The target was a bacterial Trp-rich protein of the TIGR02450 family, possibly a single domain of it. The binding site lay mostly on its β-strands and partly on nearby loops, and the binder was a 124-residue nanobody.

Target sequence: MNTFSTDTLLFSKWTKESRHELTERFYLVVACQRDAQGQLQQVVMQDINTLLEQEMDWHELEDPAHWHMGWN

Starting nanobody: ELQLVESGGGLVQAGGSLTVSCAASGRTSSIRYMGWSRQAPGKERELVAGILSDGDTLYADSVKGRFTISRDNAKNTLYLQMNSLKPEDTAMYYCAALTAELGRGGQPKASLYWGQGTQVTVSG

Co-folded model of the target and the binder:
Amino acid sequence: MNTFSTDTLLFSKWTKESRHELTERFYLVVACQRDAQGQLQQVVMQDINTLLEQEMDWHELEDPAHWHMGWN
Amino acid sequence: ELQLVESGGGLVQAGGSLTVSCAASGRTSSIRYMGWSRQAPGKERELVAGILSDGDTLYADSVKGRFTISRDNAKNTLYLQMNSLKPEDTAMYYCAALTAELGRGGQPKASLYWGQGTQVTVSG
């Protein structure tokens, strides 16, 4: 599993892994959505190539088969 | 709010070099990412290069080794040095920035800003 603090996710760099892609896809976390108790629920990822946003469950970033930390 | 103004575009011969600049004004201390995208006629806008506030950089495969992105934090200006230019580099070059802002309820978010673009034309 990827190891990171949910308190430092905003503006963190991510690469989306895919066995079908020949070009790496680079993302930046641009929002962290927390509940009333401060628990992280969703993140908004900015695709740096297209600048389109996607919202997803923060736990998806824990899966190294699909995501790795950093742009390199 | 943030304003971005590109400059430095022009006509250059294939194999030549050109530097484009993007001056940022307004809430520049909140900028966390700046980058260059380009759009040729009839094509979609595509990433060229980006730089994060920590200095980490990203380049499209088509420009690696030829283009260098840099940022002068004292002047709040983003640069793209383009060397070994090719006709396929012909495009309108746009500056983009992502800023750290607080939304309603105090939750941090980013906002995206674009400049108006500067034309780069590579002939030959």

Residues are numbered sequentially along each chain, without an antibody numbering scheme. Much of the site was hydrophobic, including target residues F11, F26, L28, V30, I48, L51 and W71, with polar and charged residues such as Q46 and K13 among them. The starting nanobody met this surface with all three binding loops (CDR1 to CDR3) and part of its framework.

All structures and effects on binding here are a prediction model's best guesses, not measurements. Each design changed the best nanobody so far, called the baseline, and was compared with it.

## Design 1: D56I

The CDR2 change D56I ranked lower than the starting nanobody and was dropped. D56 had formed a salt bridge with target K13, and with isoleucine there the model could not place the binder reliably. A hydrocarbon side chain cannot pair with lysine's positive charge, so the lost bridge was the likely cause.

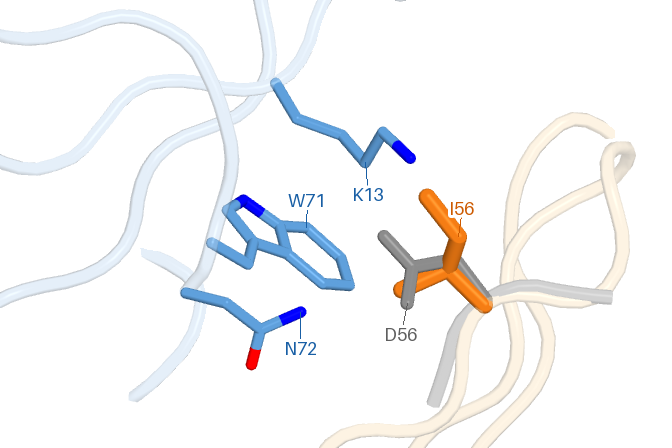
D56I laid onto the earlier design's pose, with the old side chain in gray, the new one in orange and target residues K13, W71 and N72 in blue. In every panel, a dashed line is a polar contact in that particular model; only those that persist from model to model count as bonds in the text.

## Design 2: R104S/Q107E

R104S/Q107E, both in CDR3, ranked about level with the baseline, which stayed in place. Position 104 had no lasting contact with the target as either arginine or serine. Q107 had made a hydrogen bond to the backbone of target R34, which glutamate did not keep, suggesting that this bond contributed little.

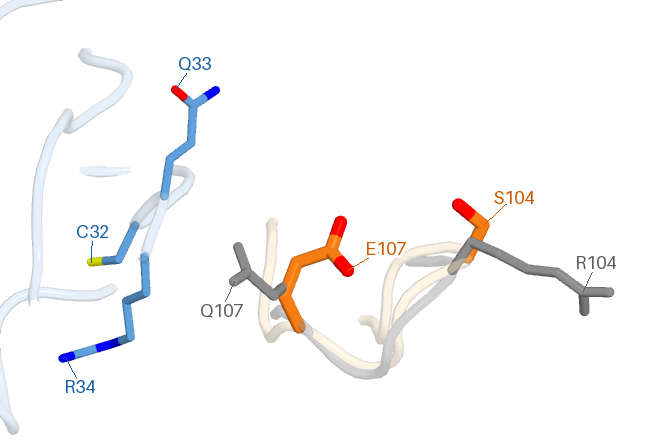
R104S and Q107E, shown with target residues C32, Q33 and R34.

## Design 3: L98N/A110I

The CDR3 pair L98N/A110I was predicted to destabilize the complex and was discarded. L98 had rested against target Q46, while A110 touched target F11 and V30 and shared a backbone hydrogen bond with V30. The variant had no dependable binding arrangement. Asparagine may have been too polar, or isoleucine too bulky where the backbones met, but the two effects could not be separated.

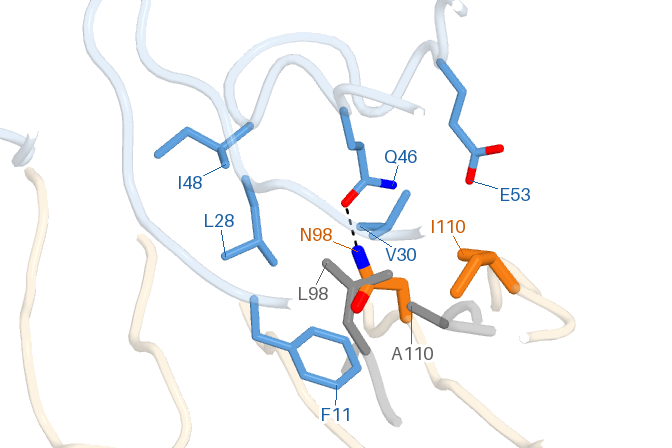
L98N and A110I with target residues F11, L28, V30, Q46, I48 and E53.

## Design 4: Y33G/L98K

With Y33G/L98K, the nanobody was less likely to bind, by the model, and neither change was kept. Y33 in CDR1 had covered target L28, I48 and W71, and L98 had met target Q46. Afterward, the binder's placement was uncertain. Glycine removed an aromatic ring from a hydrophobic patch and lysine added a charge, either of which could have been responsible.

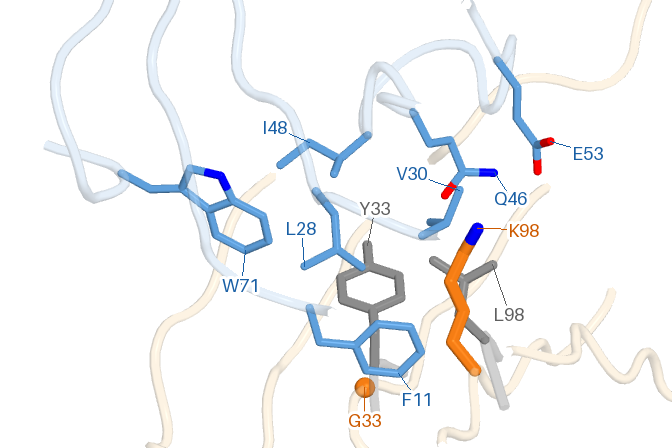
Y33G and L98K with target residues including L28, Q46, I48 and W71.

## Design 5: L52A/K109R

L52A/K109R ranked far higher and became the new baseline. In CDR2, L52 had touched target K13, L28 and W71, whereas the smaller alanine reached only W71. In CDR3, K109 had merely grazed target V30 and A31, but arginine lay against A31 and formed a salt bridge with target E53.

Lysine and arginine are both positive, but arginine reaches farther and ends in a flat group well suited to pairing with a carboxylate. The new bridge was a plausible source of the gain, although L52A may also have contributed.

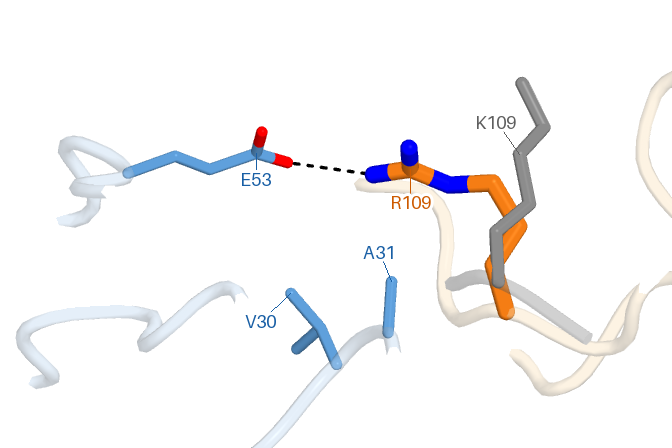
K109R with target residues V30, A31 and E53.

## Design 6: R32K/L112S

R32K/L112S was inferior by the score and was set aside. Lysine at CDR1 position 32 leaned on target F11, as arginine had. In CDR3, however, serine lost the contact that L112 had made with target L51. Breaking up that hydrophobic pair seemed the likelier cause, though neither change was tested alone.

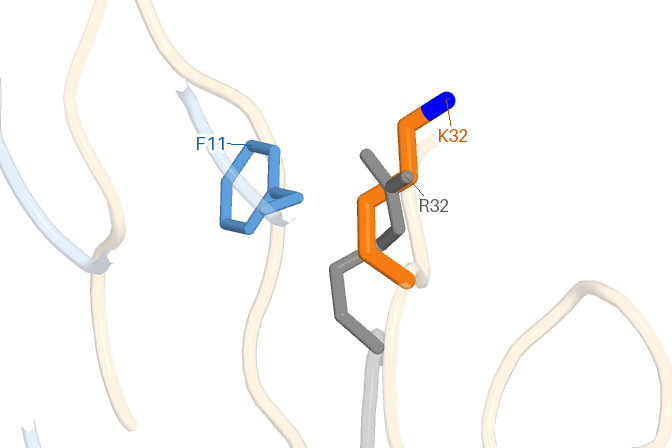
R32K beside target residue F11.

## Design 7: L58Y/R109H

Combining L58Y and R109H gave a design that ranked far worse, so the baseline stood. L58 in CDR2 had nestled against target F26, I48 and W71, and R109 had engaged target A31 and E53. The model found no convincing fit for the variant. Tyrosine may have crowded the hydrophobic patch, while histidine, shorter and mostly uncharged, was probably a poor partner for E53.

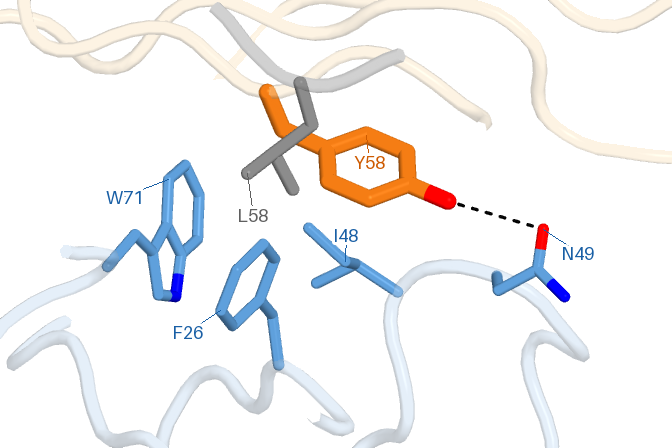
L58Y with target residues F26, I48, N49 and W71.

## Design 8: A110G

On its own, A110G left the ranking essentially unchanged and was not adopted. Glycine gave up alanine's packing against target F11 and V30 but kept the backbone hydrogen bond to V30. Elsewhere, binder Y33 regained a contact with target L28 that the baseline lacked. The alanine methyl group therefore appeared dispensable, perhaps because the backbone bond needed no side chain.

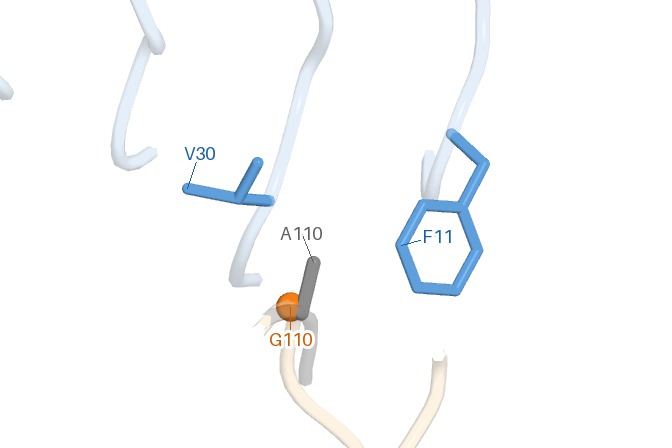
A110G with target residues F11 and V30.

## Design 9: Q107E

Q107E, this time alone, ranked neither higher nor lower, and the baseline was retained. In this baseline, Q107 no longer had a stable contact with the target, and glutamate made none either. An added negative charge apparently mattered little at this point in CDR3.

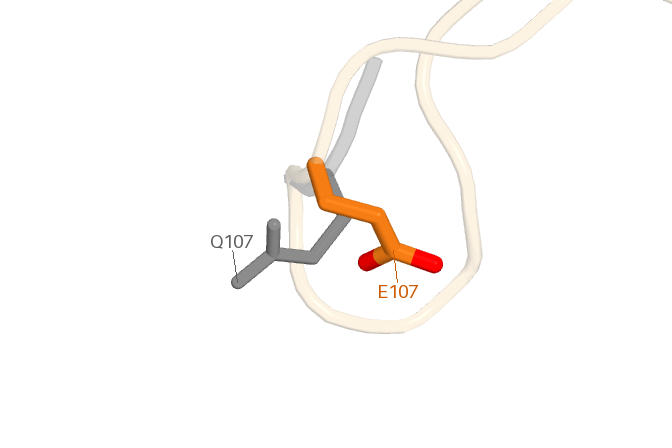
Q107E, with no target residue near enough to be drawn.

## Design 10: P108W

The CDR3 change P108W was about as likely to bind as the baseline, by the model, and was not carried forward. Proline had sat against target L10, while tryptophan only brushed target L10 and V30. The much larger side chain evidently found no snug place to bury its rings.

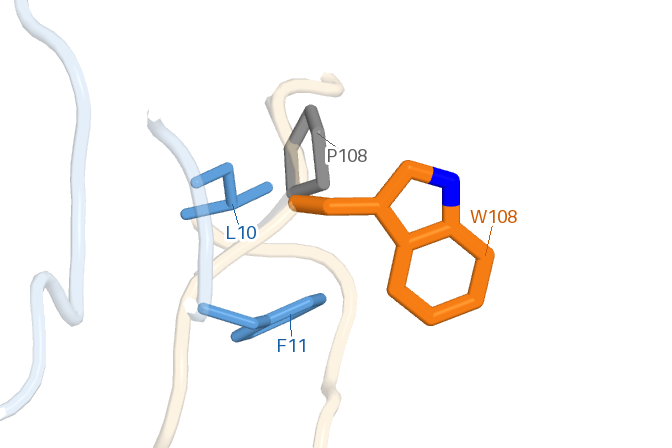
P108W with target residues L10 and F11.

## Design 11: R32D/R109L

R32D/R109L was predicted to destabilize the complex greatly and was rejected. Aspartate at position 32 still touched target F11, despite the reversed charge. Leucine at 109 lost the salt bridge to target E53 and only skimmed target L10, V30 and A31. The missing bridge probably explained part of the drop, and the new negative charge in CDR1 may have added to it.

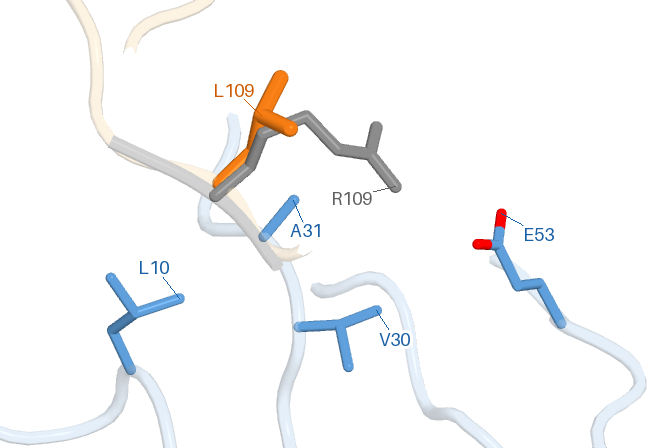
R109L with target residues L10, V30, A31 and E53.

## Design 12: L58M/R109P

L58M/R109P ranked far lower and went no further. Methionine kept all of L58's partners, target F26, I48 and W71. Proline at 109 lost arginine's hold on target A31 and E53, and the binder shifted. Binder P108 came away from target L10, and binder A110 lost both its contact with target F11 and its backbone bond to target V30.

Proline restricts backbone shape, so it plausibly disturbed this whole stretch of CDR3 as well as removing the charge.

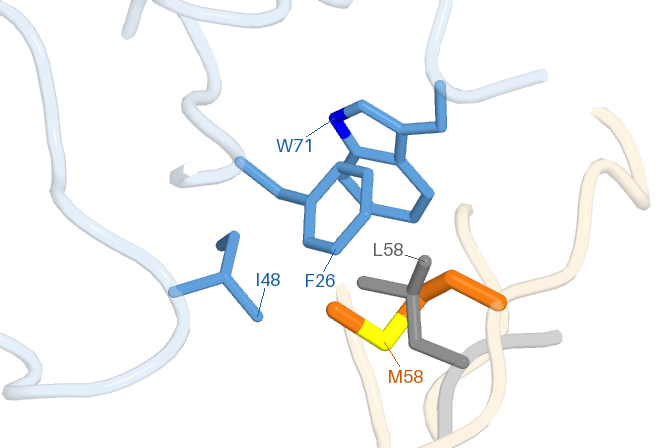
L58M with target residues F26, I48 and W71.

## Design 13: L98G/L112S

By the score, L98G/L112S was far inferior, and both leucines stayed. Glycine lost L98's contact with target Q46, while serine left target L51 and made only glancing contact with Q46. Binder R109, though unchanged, also lost target A31 and the bridge to E53. A new backbone hydrogen bond between framework L47 and target N49 did not compensate. The two leucines may have helped hold CDR3 where its other contacts could form.

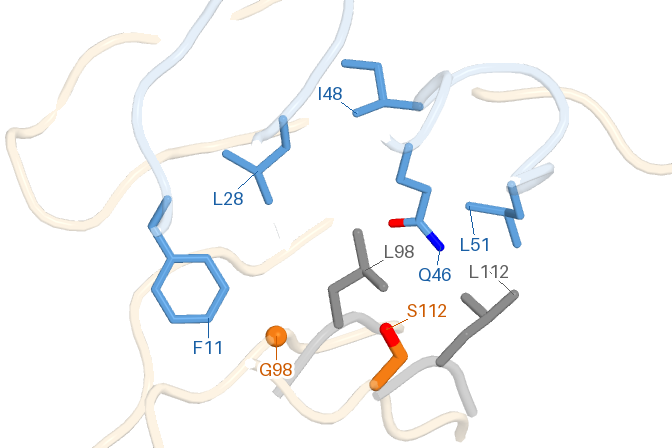
L98G and L112S with target residues F11, L28, Q46, I48 and L51.

## Design 14: R109S

The single change R109S ranked worse, so arginine remained. Serine made only faint contact with target V30 and A31 and offered no salt bridge to target E53. With nothing else changed, this design isolated the value of R109, which most likely came from its combination of reach and positive charge.

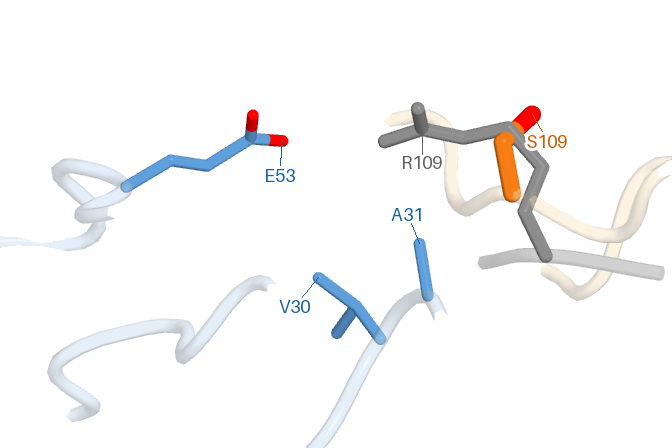
R109S with target residues V30, A31 and E53.

## Design 15: T99G

T99G in CDR3 was predicted to stabilize the complex and joined L52A and K109R in the baseline. Neither threonine nor glycine made a persistent contact with the target, so the contacts did not explain the gain. Glycine might have let the loop adopt a more comfortable backbone shape.

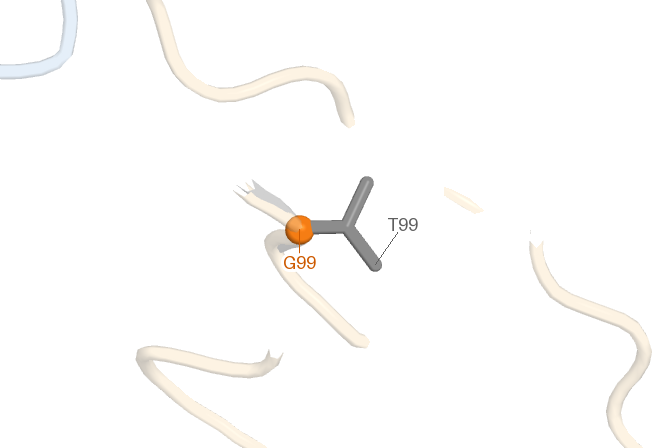
T99G, with no target residue close enough to appear.

## Design 16: G103T/S111K

G103T/S111K made no clear difference to the ranking and was not kept. Both CDR3 positions lacked a consistent target contact before and after the changes. They seemed to tolerate extra bulk or charge, even though position 111 lay between two binder residues that did touch the target.

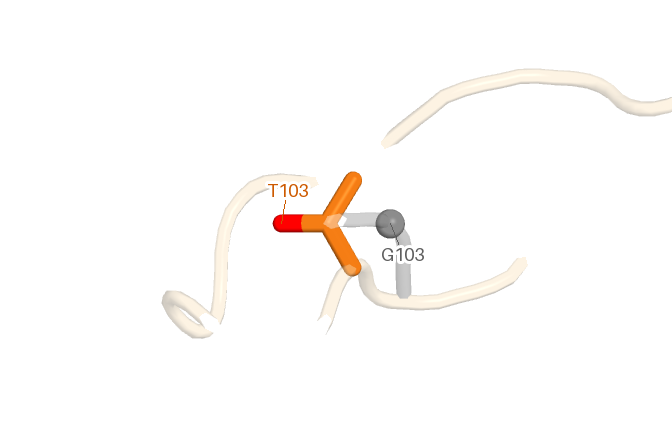
G103T, with no target residue within drawing distance.

## Design 17: L98I/A110G

L98I/A110G ranked better, and both changes entered the baseline. L98 had been touching target V30 and Q46, whereas isoleucine met target L28 and Q46. G110 again gave up packing on target F11 and V30 while keeping the backbone bond. Binder R109 lost its contact with target A31 but held its salt bridge.

Because A110G alone had been neutral, isoleucine's different branching was a reasonable explanation. That earlier comparison came before T99G, however, so the gain could have depended on the combination.

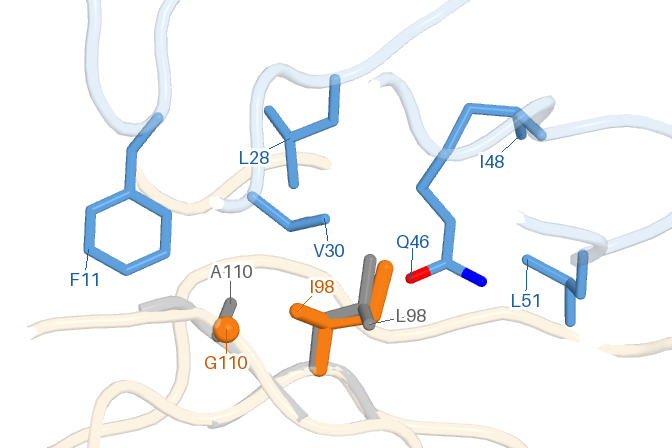
L98I and A110G with target residues F11, L28, V30, Q46, I48 and L51.

## Design 18: Y33G/G110A

The model rated Y33G/G110A far less likely to bind, and the baseline held. Y33 had lain against target I48 and W71, and G110 had bonded to the backbone of target V30. No trustworthy arrangement emerged for the variant. Since alanine at 110 had been accommodated in earlier baselines, losing the tyrosine ring was the more probable cause.

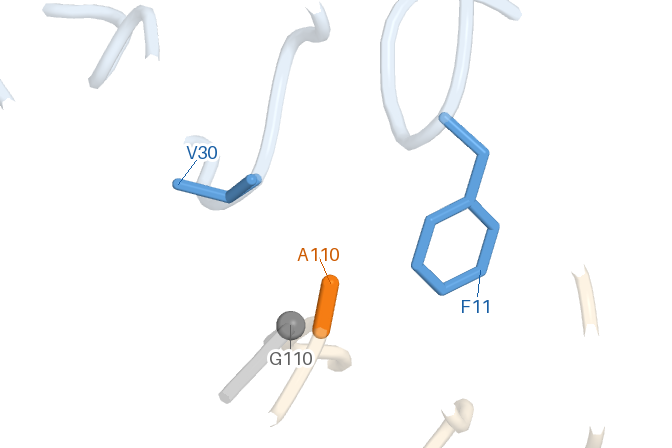
G110A with target residues F11 and V30.

## Design 19: L58Y/G110S

L58Y/G110S ranked far below the baseline and was discarded. L58 had contacted target F26, I48 and W71, and G110 had supplied the backbone bond to target V30, but the variant could not be positioned with confidence. Both designs containing L58Y ended this way, hinting that tyrosine fitted poorly. Each carried a second change, though, and serine may have interfered where the backbones met.

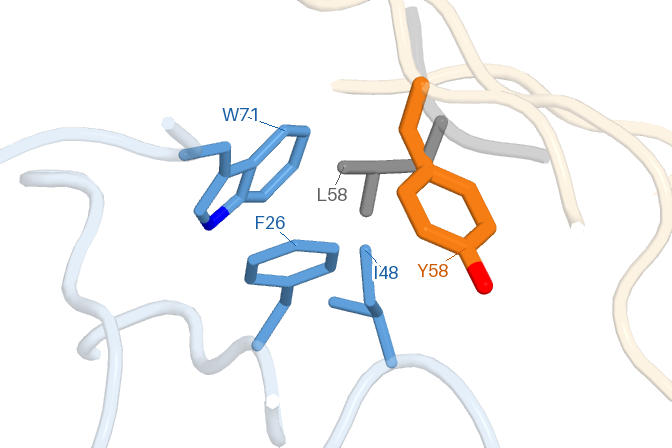
L58Y with target residues F26, I48 and W71.

## The final design

The best overall was design 17, which carried L52A/L98I/T99G/K109R/A110G. It ranked far higher than the starting nanobody, and its interface was predicted with confidence.

Final nanobody: ELQLVESGGGLVQAGGSLTVSCAASGRTSSIRYMGWSRQAPGKERELVAGIASDGDTLYADSVKGRFTISRDNAKNTLYLQMNSLKPEDTAMYYCAAIGAELGRGGQPRGSLYWGQGTQVTVSG

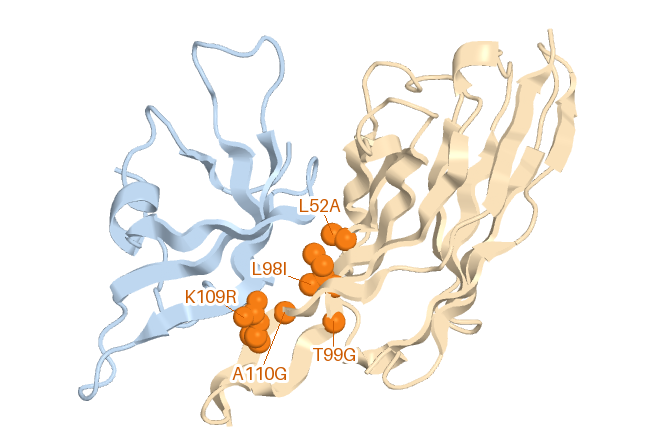
The whole final complex, with the target in pale blue, the binder in pale orange and the side chains that differ from the start as orange spheres.

## What this target wants from a binder

The predictions favored hydrophobic coverage of the site, supported by matched charges. Binder R109 paired with target E53, and binder D54 and D56 paired with target K13. Single changes supported keeping arginine at 109 and aspartate at 56, while D54 went untested.

Around target F26, I48 and W71, the preferred binder offered an aromatic Y33, an aliphatic L58 and a small A52, with framework L47 alongside. Binder I98 met target L28 and Q46, and binder L112 and W114 covered target L51. Binder R32 and A100 rested on target F11, and binder P108 on target L10. At binder position 110, either glycine or alanine preserved the backbone hydrogen bond to target V30. Glycine was also favored at binder position 99, for reasons the contacts did not reveal.

Changes at binder positions 103, 104, 107, 108 and 111 brought no predicted benefit. The model's results argued against removing the salt bridges, putting proline at 109 or tyrosine at 58, going larger than alanine at 110, and trading the hydrophobic side chains at 33, 98 or 112 for glycine or polar ones. Most of those warnings came from paired changes, so they apply most firmly to the combinations tried.